A binder to this site on the pentatricopeptide repeat-containing protein At1g06143-like must fit a helical surface of mixed chemistry. Aliphatic and aromatic side chains, which gain from burial, lie beside asparagines, serines and charged groups, which need polar partners once water is excluded.

Target sequence: MSYHGLVLAHLRAAELELARQVFDNMPEKDVVSWTAMVSGYSHAKRSREALELFWKMRDVGVRPDEVTIVSVISACTNLGDLETGINVHSYIDENGFGWMVSLCNALIDMYAKCGCISRAWQVFNNMSRKSLITWNSMIVACANHGYVEDACGLFSLYVEFRGCTR

Starting design, an 80-residue minibinder: MDKIKAIVAIFETLVLAFEEGEPDNPEELKIQIENFQEFYNKFSPEEQKEIKKEIKKVMKEYAPDNPEFFEEFLKLLEER

Predicted structure:
């Protein structure tokens, strides 16, 4: 069984310590193996470990993919750690990921849940391209966090946008 | 009343996005499902009954490529 197959088998069995041991013993680690471990820790709500592994991935020069970065953003969200979230956002911008709609959608959710709706708005307003998910993410972020008038205003704008472009 | 139309429109938009393969990032997909559940949970039981009724109409209209996925989504809402 390959190293990748063994890592995945242990992650599916929720055996994070065994998966980590196999991962640590891999002679060469690629994006797929890094992503699997970061996502595994994030799903298990071991958010600090997910973040630590992400920064190690950066330090050894492995460029993360979109899946990895969303898992890291989710880890920040679970911690409620705004400062760590800001640092991940800075990494995204500094490394040329800032155009990706999926990452922006995840950042909107993260900032809202970390108590900083103003930063969620900044992400939303600065996006050059917004998807259906982007509009829903911002509307739901506002509605879930007590900004009812903002949610209603966004919904009205979104309905006008959808009617024109559908 | 306007809130019920809003959550139903949000669901309709999710169905349209999911049928187009958005989001293709599984971590973002999880976020979208959880956020909808969180919003839905803020409605009263009577409001939730109305929302479920309208959601079922949306499902019928947009016969999605993955009916099992949406059926599971509806089951999660019924568990409250």
């Amino acid at each position: 069984m390959s190293y990748h197959g063994l890592v995945l088998a242990h992650l599916r069995a929720a055996e994070l310590e065994l998966a980590r041991q196999v991962f640590d013993n891999m002679p060469e680690k690629d994006v797929v193996s890094w992503t699997a471990m970061v996502s595994g820790y994030s799903h298990a709500k071991r958010s600090r470990e997910a973040l630590e592994l992400f920064w190690k991935m950066r330090d050894v020069g492995v460029r993360p993919d979109e899946v990895t970065i969303v898992s890291v953003i989710s880890a920040c969200t679970n911690l409620g750690d705004l400062e760590t979230g800001i640092n991940v956002h800075s990494y995204i911008d500094e490394n040329g990921f800032g155009w990706m709609v999926s990452l922006c959608n995840a950042l909107i959710d993260m900032y809202a849940k970390c108590g900083c709706i103003s930063r969620a708005w900044q992400v939303f307003n600065n996006m050059s391209r917004k998807s259906l998910i982007t509009w829903n993410s911002m509307i739901v972020a506002c509605a879930n966090h007590g900004y009812v008038e903002d949610a209603c205003g966004l919904f009205s704008l979104y309905v006008e946008f959808r009617g024109c472009t559908r | 009343m306007d809130k019920i139309k809003a959550i139903v429109a949000i669901f309709e938009t999710l169905v349209l996005a999911f049928e187009e393969g958005e989001p293709d990032n599984p971590e973002e997909l999880k976020i979208q499902i959880e956020n909808f559940q969180e919003f839905y949970n803020k409605f009263s039981p009577e409001e939730q009954k109305e929302i479920k009724k309208e959601i079922k109409k949306v499902m019928k209209e947009y016969a999605p490529d993955n009916p099992e996925f949406f059926e599971e989504f509806l089951k999660l809402l019924e568990e409250r």

No experimental data are used; all structures and binding effects are computational predictions. The binder meets the target mainly through helices 1 and 2 and the loop between them. Each trial mutates the best design so far and is compared with it. Residues belong to the binder unless identified as the target's.

## Trial 1: A9G and I10T

Predicted affinity improves after A9G and I10T, both in helix 1. The original I10 packs against target V140. T10 keeps that contact, adds target N136 and I139, and forms a backbone hydrogen bond with N136. G9 gives up most of alanine's contact with target F155, while in helix 2, F39 reaches target V140. The smaller residues may let the helices settle against the target, although neither mutation is tested alone. Both are carried forward.

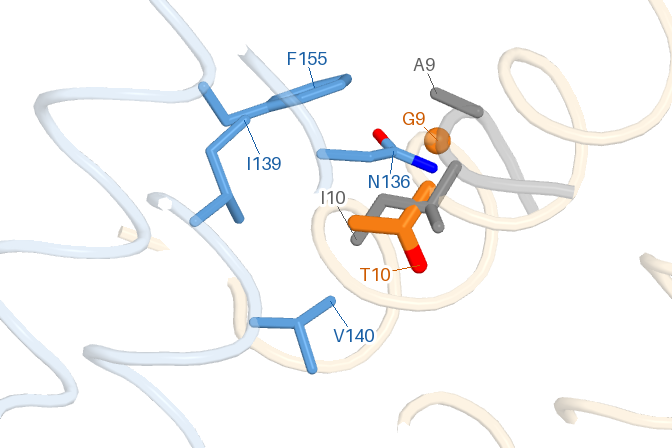
I10T and A9G near target N136, I139, V140 and F155, with old side chains in gray, new ones in orange and target residues in blue. Dashes in these pictures mark polar contacts in a single prediction; the text goes by what most predictions agree on, which may be fewer bonds.

## Trial 2: T10S, T13I and E38I

With T10S, T13I and E38I, the complex is predicted to be more stable. S10 gives up threonine's packing and hydrogen-bonds to target N136, which L14 and Q32 now also contact. I13 loses a hydrogen bond to target Y158 but still packs against target L132, N136 and Y158, and adds F155. Isoleucine plausibly suits these largely nonpolar neighbors better than threonine. In helix 2, I38 rests against target N144 as glutamate did. The mutations share the credit and are all retained.

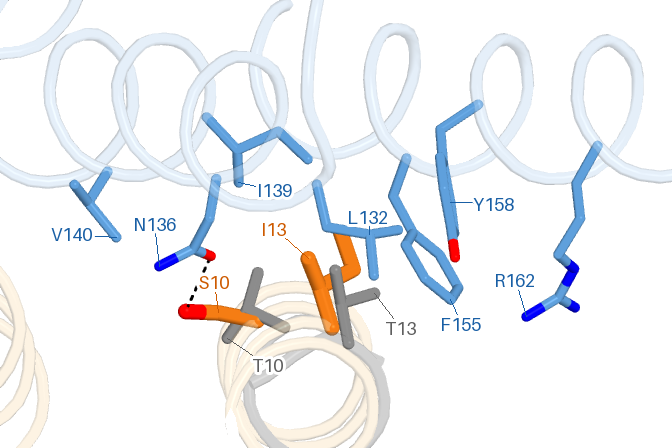
T13I and T10S with target L132, N136, I139, V140, F155, Y158 and R162.

## Trial 3: K5E, S10L and F36H

The combination of K5E, S10L and F36H impairs predicted binding. L10 trades serine's hydrogen bond for packing on target N136, I139 and V140, and H36 in helix 2 forms a new hydrogen bond with N136. Position 5 has no lasting target contact with either charge. E34 gains a salt bridge to target K113, but L14 loses target N136 and K42 loses target N144, so leucine's bulk may be shifting both helices. The mutations are discarded.

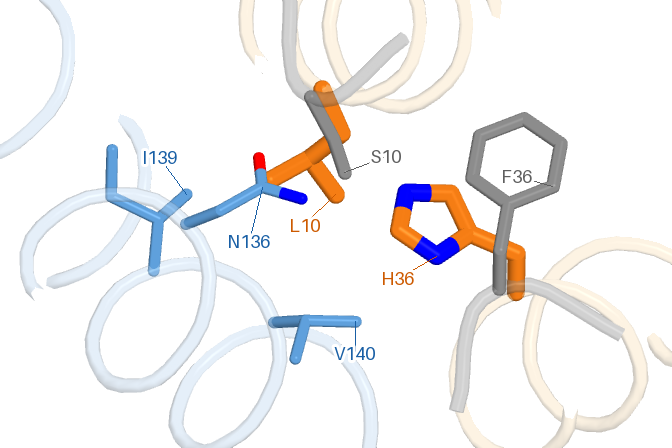
S10L and F36H with target N136, I139 and V140.

## Trial 4: S10L and F36H

Applying S10L and F36H without K5E also worsens predicted affinity, so the charge reversal is not needed for a loss. L10 again packs on target N136, I139 and V140, and H36 again bonds to N136. The same L14 and K42 contacts disappear, along with the hydrogen bond from Q32 to target N136. Crowding at position 10 and the loss of a phenylalanine that may support the binder's fold are both possible causes. Neither mutation is kept.

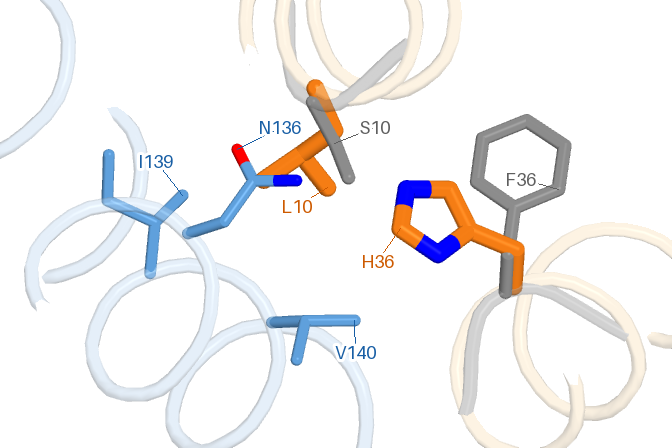
The pair S10L and F36H beside target N136, I139 and V140.

## Trial 5: N25D and Q32R

After N25D and Q32R, predicted affinity is lower. Loop position 25 only grazes the target before and after. In helix 2, R32 preserves glutamine's packing on target I133 and hydrogen bond to target S137, but not its bond to target N136. The contacts of S10 with N136 rearrange, L14 leaves that residue, and I31 leaves target D109. The long, charged arginine may fit poorly where both helices converge. The best design so far is unchanged.

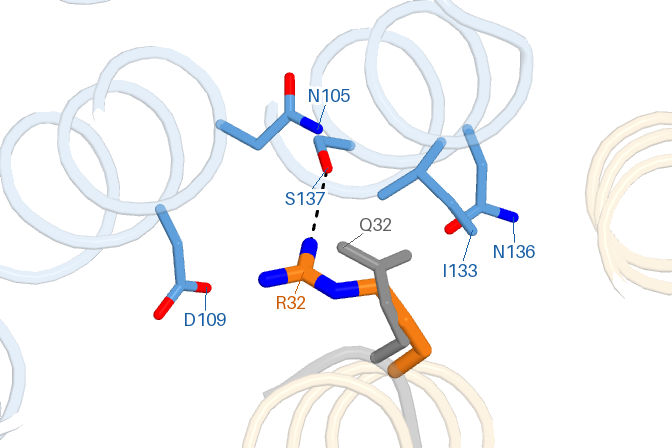
Q32R with target N105, D109, I133, N136 and S137.

## Trial 6: L16A, N25D and I31T

Modelled affinity is about the same after L16A, N25D and I31T. Positions 16 and 25 have only marginal target contacts in either form, and T31 in helix 2 loosens isoleucine's packing on target D109. E28 and Q32 lose hydrogen bonds to target N105 and N136, respectively, while loop residue E22 gains one to target S131. Tolerance of N25D here points toward Q32R as the liability in trial 5. These mutations are not adopted.

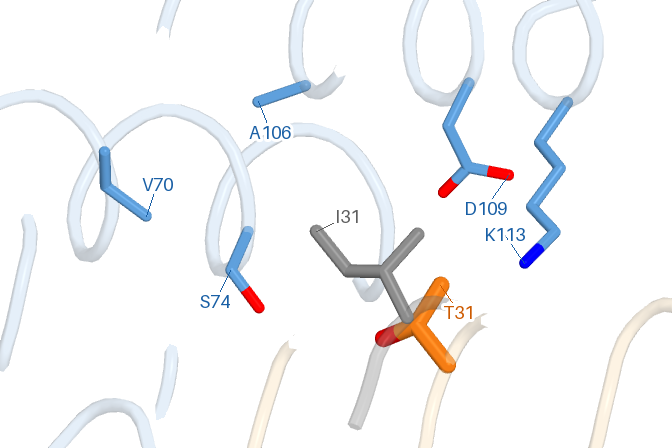
I31T with target V70, S74, A106, D109 and K113.

## Trial 7: S10I, E27F and I55K

A binder carrying S10I, E27F and I55K forms a less stable predicted complex. I10 packs on target N136, I139 and V140, and the L14, Q32 and K42 contacts lost in trial 4 vanish again, consistent with crowding at position 10. In helix 2, F27 covers more of the target, including S39, S42 and S71, but forfeits glutamate's hydrogen bond to target H43. Position 55 in helix 3 stays off the interface, where lysine could affect the fold. All are discarded.

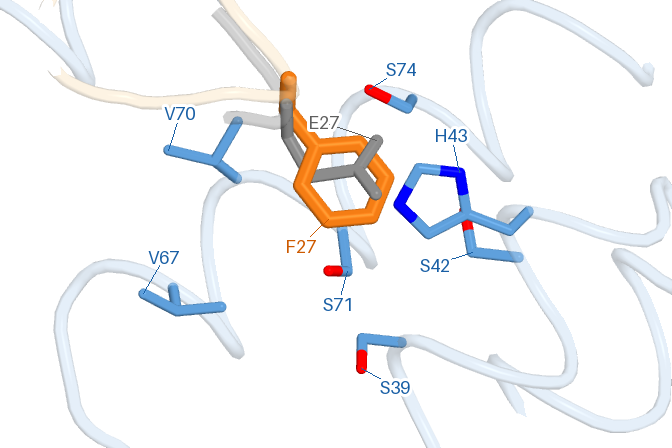
E27F with target S39, S42, H43, V67, V70, S71 and S74.

## Trial 8: E12D, E20F and E28V

Together, E12D, E20F and E28V weaken predicted binding. In helix 1, the shorter D12 loses glutamate's salt bridge to target R162, and F20 merely brushes target L132, as E20 did. In helix 2, V28 packs on target V70, replacing contacts with target S102 and I133 and a hydrogen bond to target N105. The lost polar interactions may account for the decline, but their effects are not separated. The set is dropped.

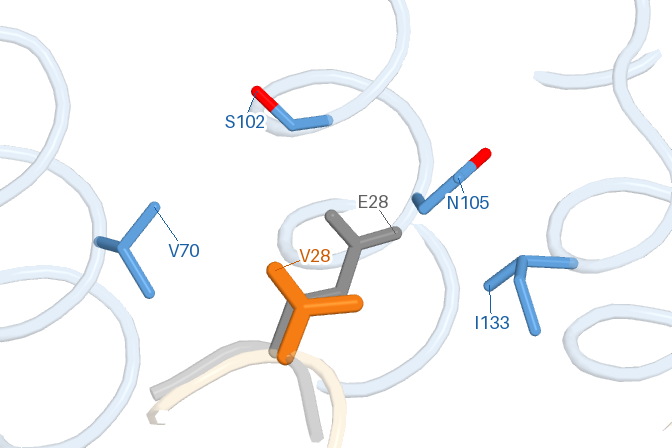
E28V with target V70, S102, N105 and I133.

## Trial 9: F18W and L29Y

After F18W and L29Y, predicted affinity is essentially the same. Neither position holds a steady target contact before or after mutation, so the larger aromatic side chains appear to be accommodated without contributing to the interface. They are not carried forward.

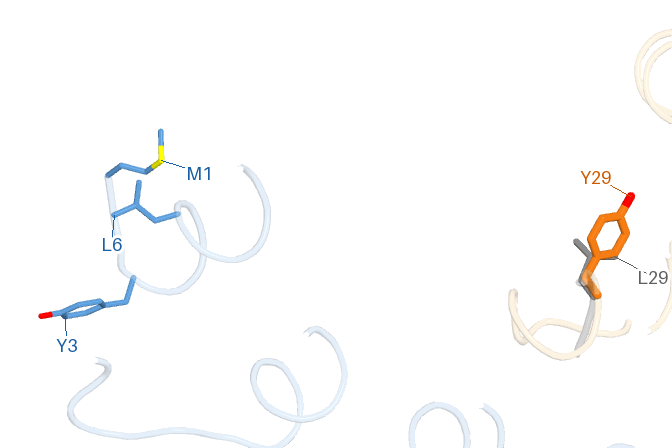
L29Y with target M1, Y3 and L6.

## Trial 10: G9H, F18R and P23G

Predicted affinity is greatly reduced after G9H, F18R and P23G. H9 packs against target F155, which glycine hardly reaches, while G23 loses most of proline's contact with target I133. R18 remains off the interface, and E22 gains contacts with target S131 and L132. These changes do not readily explain so large a loss. Glycine may loosen the loop, and arginine may disrupt internal packing at a position that accepted tryptophan. None is retained.

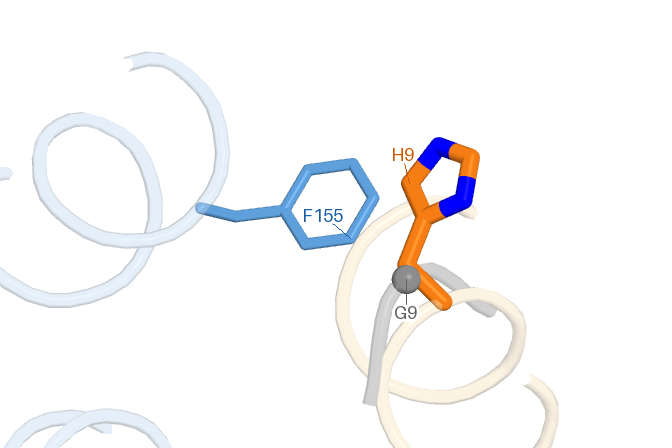
G9H beside target F155.

## Trial 11: D2F, A17M and L76M

With D2F, A17M and L76M, the modelled complex is far less stable. Near the N-terminus, F2 packs on target V148, whereas aspartate only skimmed target C152. In helix 1, A17 sits against target L132 and I133; M17 keeps only I133, and L14 loses target N136. Position 76 in helix 4 remains off the interface. Methionine may be too long for the close approach at position 17, though this is not isolated. The best design so far stands.

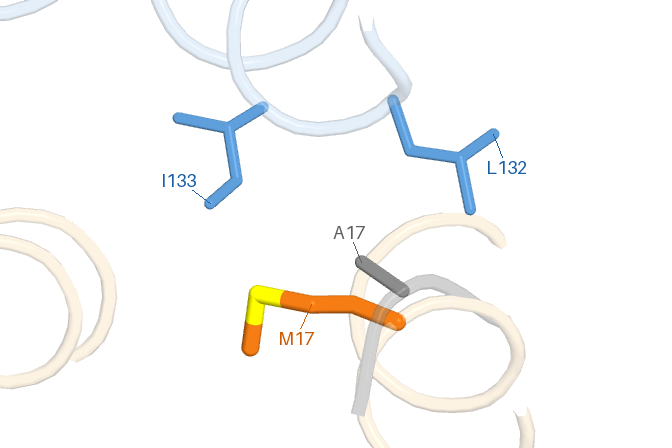
A17M with target L132 and I133.

## Trial 12: E28I, Q32T and F39H

The helix 2 mutations E28I, Q32T and F39H leave predicted binding about where it was. I28 packs on target V70 and S102 without the hydrogen bond to target N105. T32 loses glutamine's bonds to target N136 and S137, while H39 keeps phenylalanine's contact with target A143. New loop hydrogen bonds, from E22 to target S131 and N25 to target E66, may compensate. The polar contacts of E28 and Q32 thus seem replaceable. The mutations are set aside.

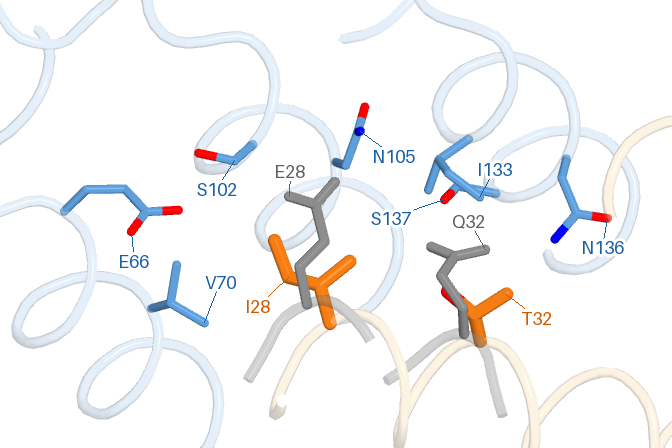
E28I and Q32T with target E66, V70, S102, N105, I133, N136 and S137.

## Trial 13: A6L, I31T and N66H

Introducing A6L, I31T and N66H improves computed affinity. In helix 1, A6 contacts only target C152, whereas L6 also reaches target A151 and F155. T31 packs on target D109 as isoleucine did, and loop position 66 stays off the interface. As in trial 6, E22 engages target S131 while E28 and Q32 lose bonds to target N105 and N136. Because that trial included I31T without a gain, leucine's coverage of the hydrophobic patch is the likeliest, though unproven, cause. All are carried forward.

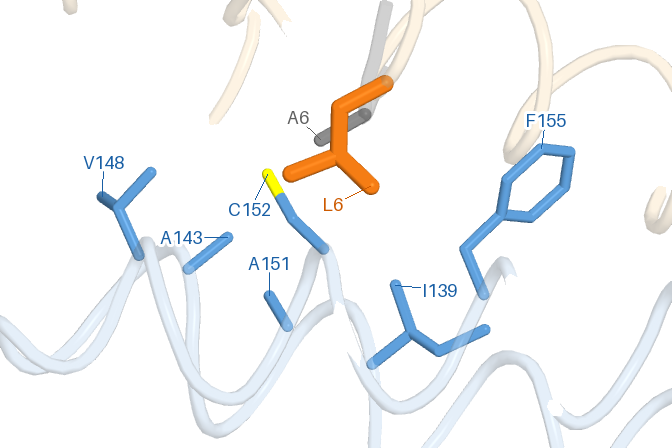
A6L with target I139, A143, V148, A151, C152 and F155.

## Trial 14: L6A, S10N and N35G

After L6A, S10N and N35G, predicted affinity is far lower, and the binder cannot be placed reliably on the target. New contacts therefore cannot be assigned. Previously, L6 covered the hydrophobic patch, S10 bonded to target N136, and N35 in helix 2 bonded to target D109 and K113. Earlier designs tolerated A6, so suspicion falls more on the enlarged position 10 or on G35, which lacks hydrogen-bonding side-chain groups and favors helices poorly. All are discarded.

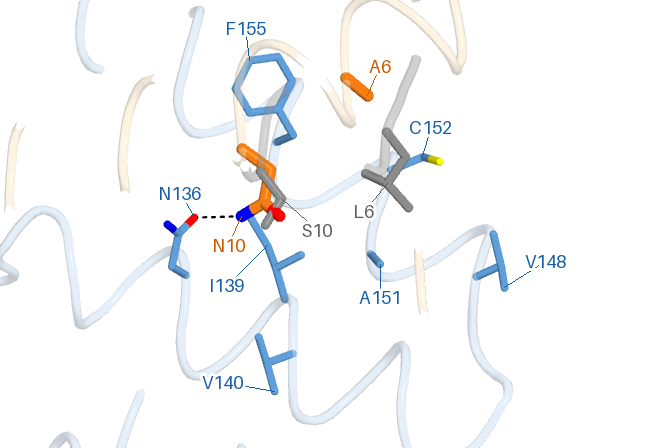
L6A and S10N with target N136, I139, V140, V148, A151, C152 and F155.

## Trial 15: E28N and F39L

Predicted affinity is roughly maintained after E28N and F39L. N28 removes a negative charge near target E66 and hydrogen-bonds to the backbone of target S102. L39 preserves the packing on target A143 and the backbone hydrogen bond with target N144. E20 gains a salt bridge to target R162, but E22 and P23 lose target I133, which may offset the gains. Neither mutation is adopted.

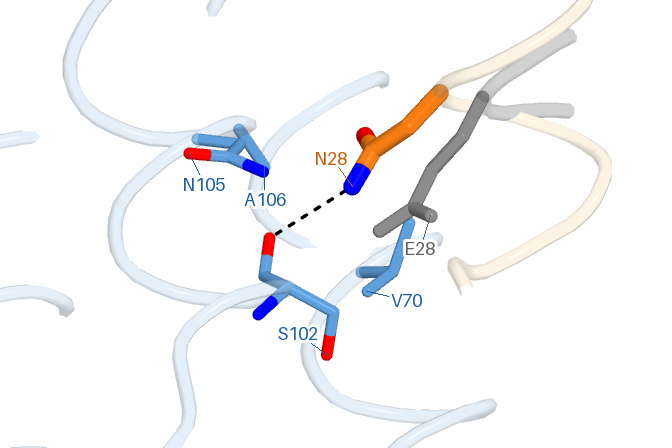
E28N with target V70, S102, N105 and A106.

## Final design and requirements of the site

The best design overall comes from trial 13 and differs from the start by A6L, A9G, I10S, T13I, I31T, E38I and N66H. It is predicted to bind far better than the starting design, and its interface is modelled with confidence.

Final sequence: MDKIKLIVGSFEILVLAFEEGEPDNPEELKTQIENFQIFYNKFSPEEQKEIKKEIKKVMKEYAPDHPEFFEEFLKLLEER

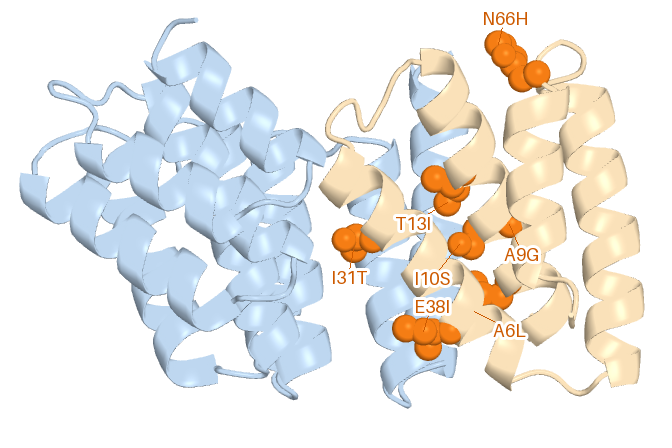
The final complex, with the target in pale blue, the binder in pale orange and side chains that differ from the start as orange spheres.

Since mutations were made in groups, preferences at single positions are inferences. Along helix 1, the predictions favor aliphatic side chains at positions 6 and 13, covering target A151, C152, F155, L132 and Y158. They favor small residues where the chains approach closely: glycine at 9, serine at 10 to bond with target N136, and alanine at 17 against target L132 and I133. In the loop, P23 adds packing on target I133.

Along helix 2, the favored designs keep a polar N35 for target D109 and K113, and E27 for hydrogen bonding near target H43 or S74. Positions 28, 31 and 39 accept several chemistries, and position 32 takes glutamine or threonine. The changes to avoid are those that accompany weaker predicted binding, chiefly larger residues at 9, 10 or 17, arginine at 18 or 32, and glycine at 23 or 35. Extra local packing is not enough when neighboring residues lose their hold on the target.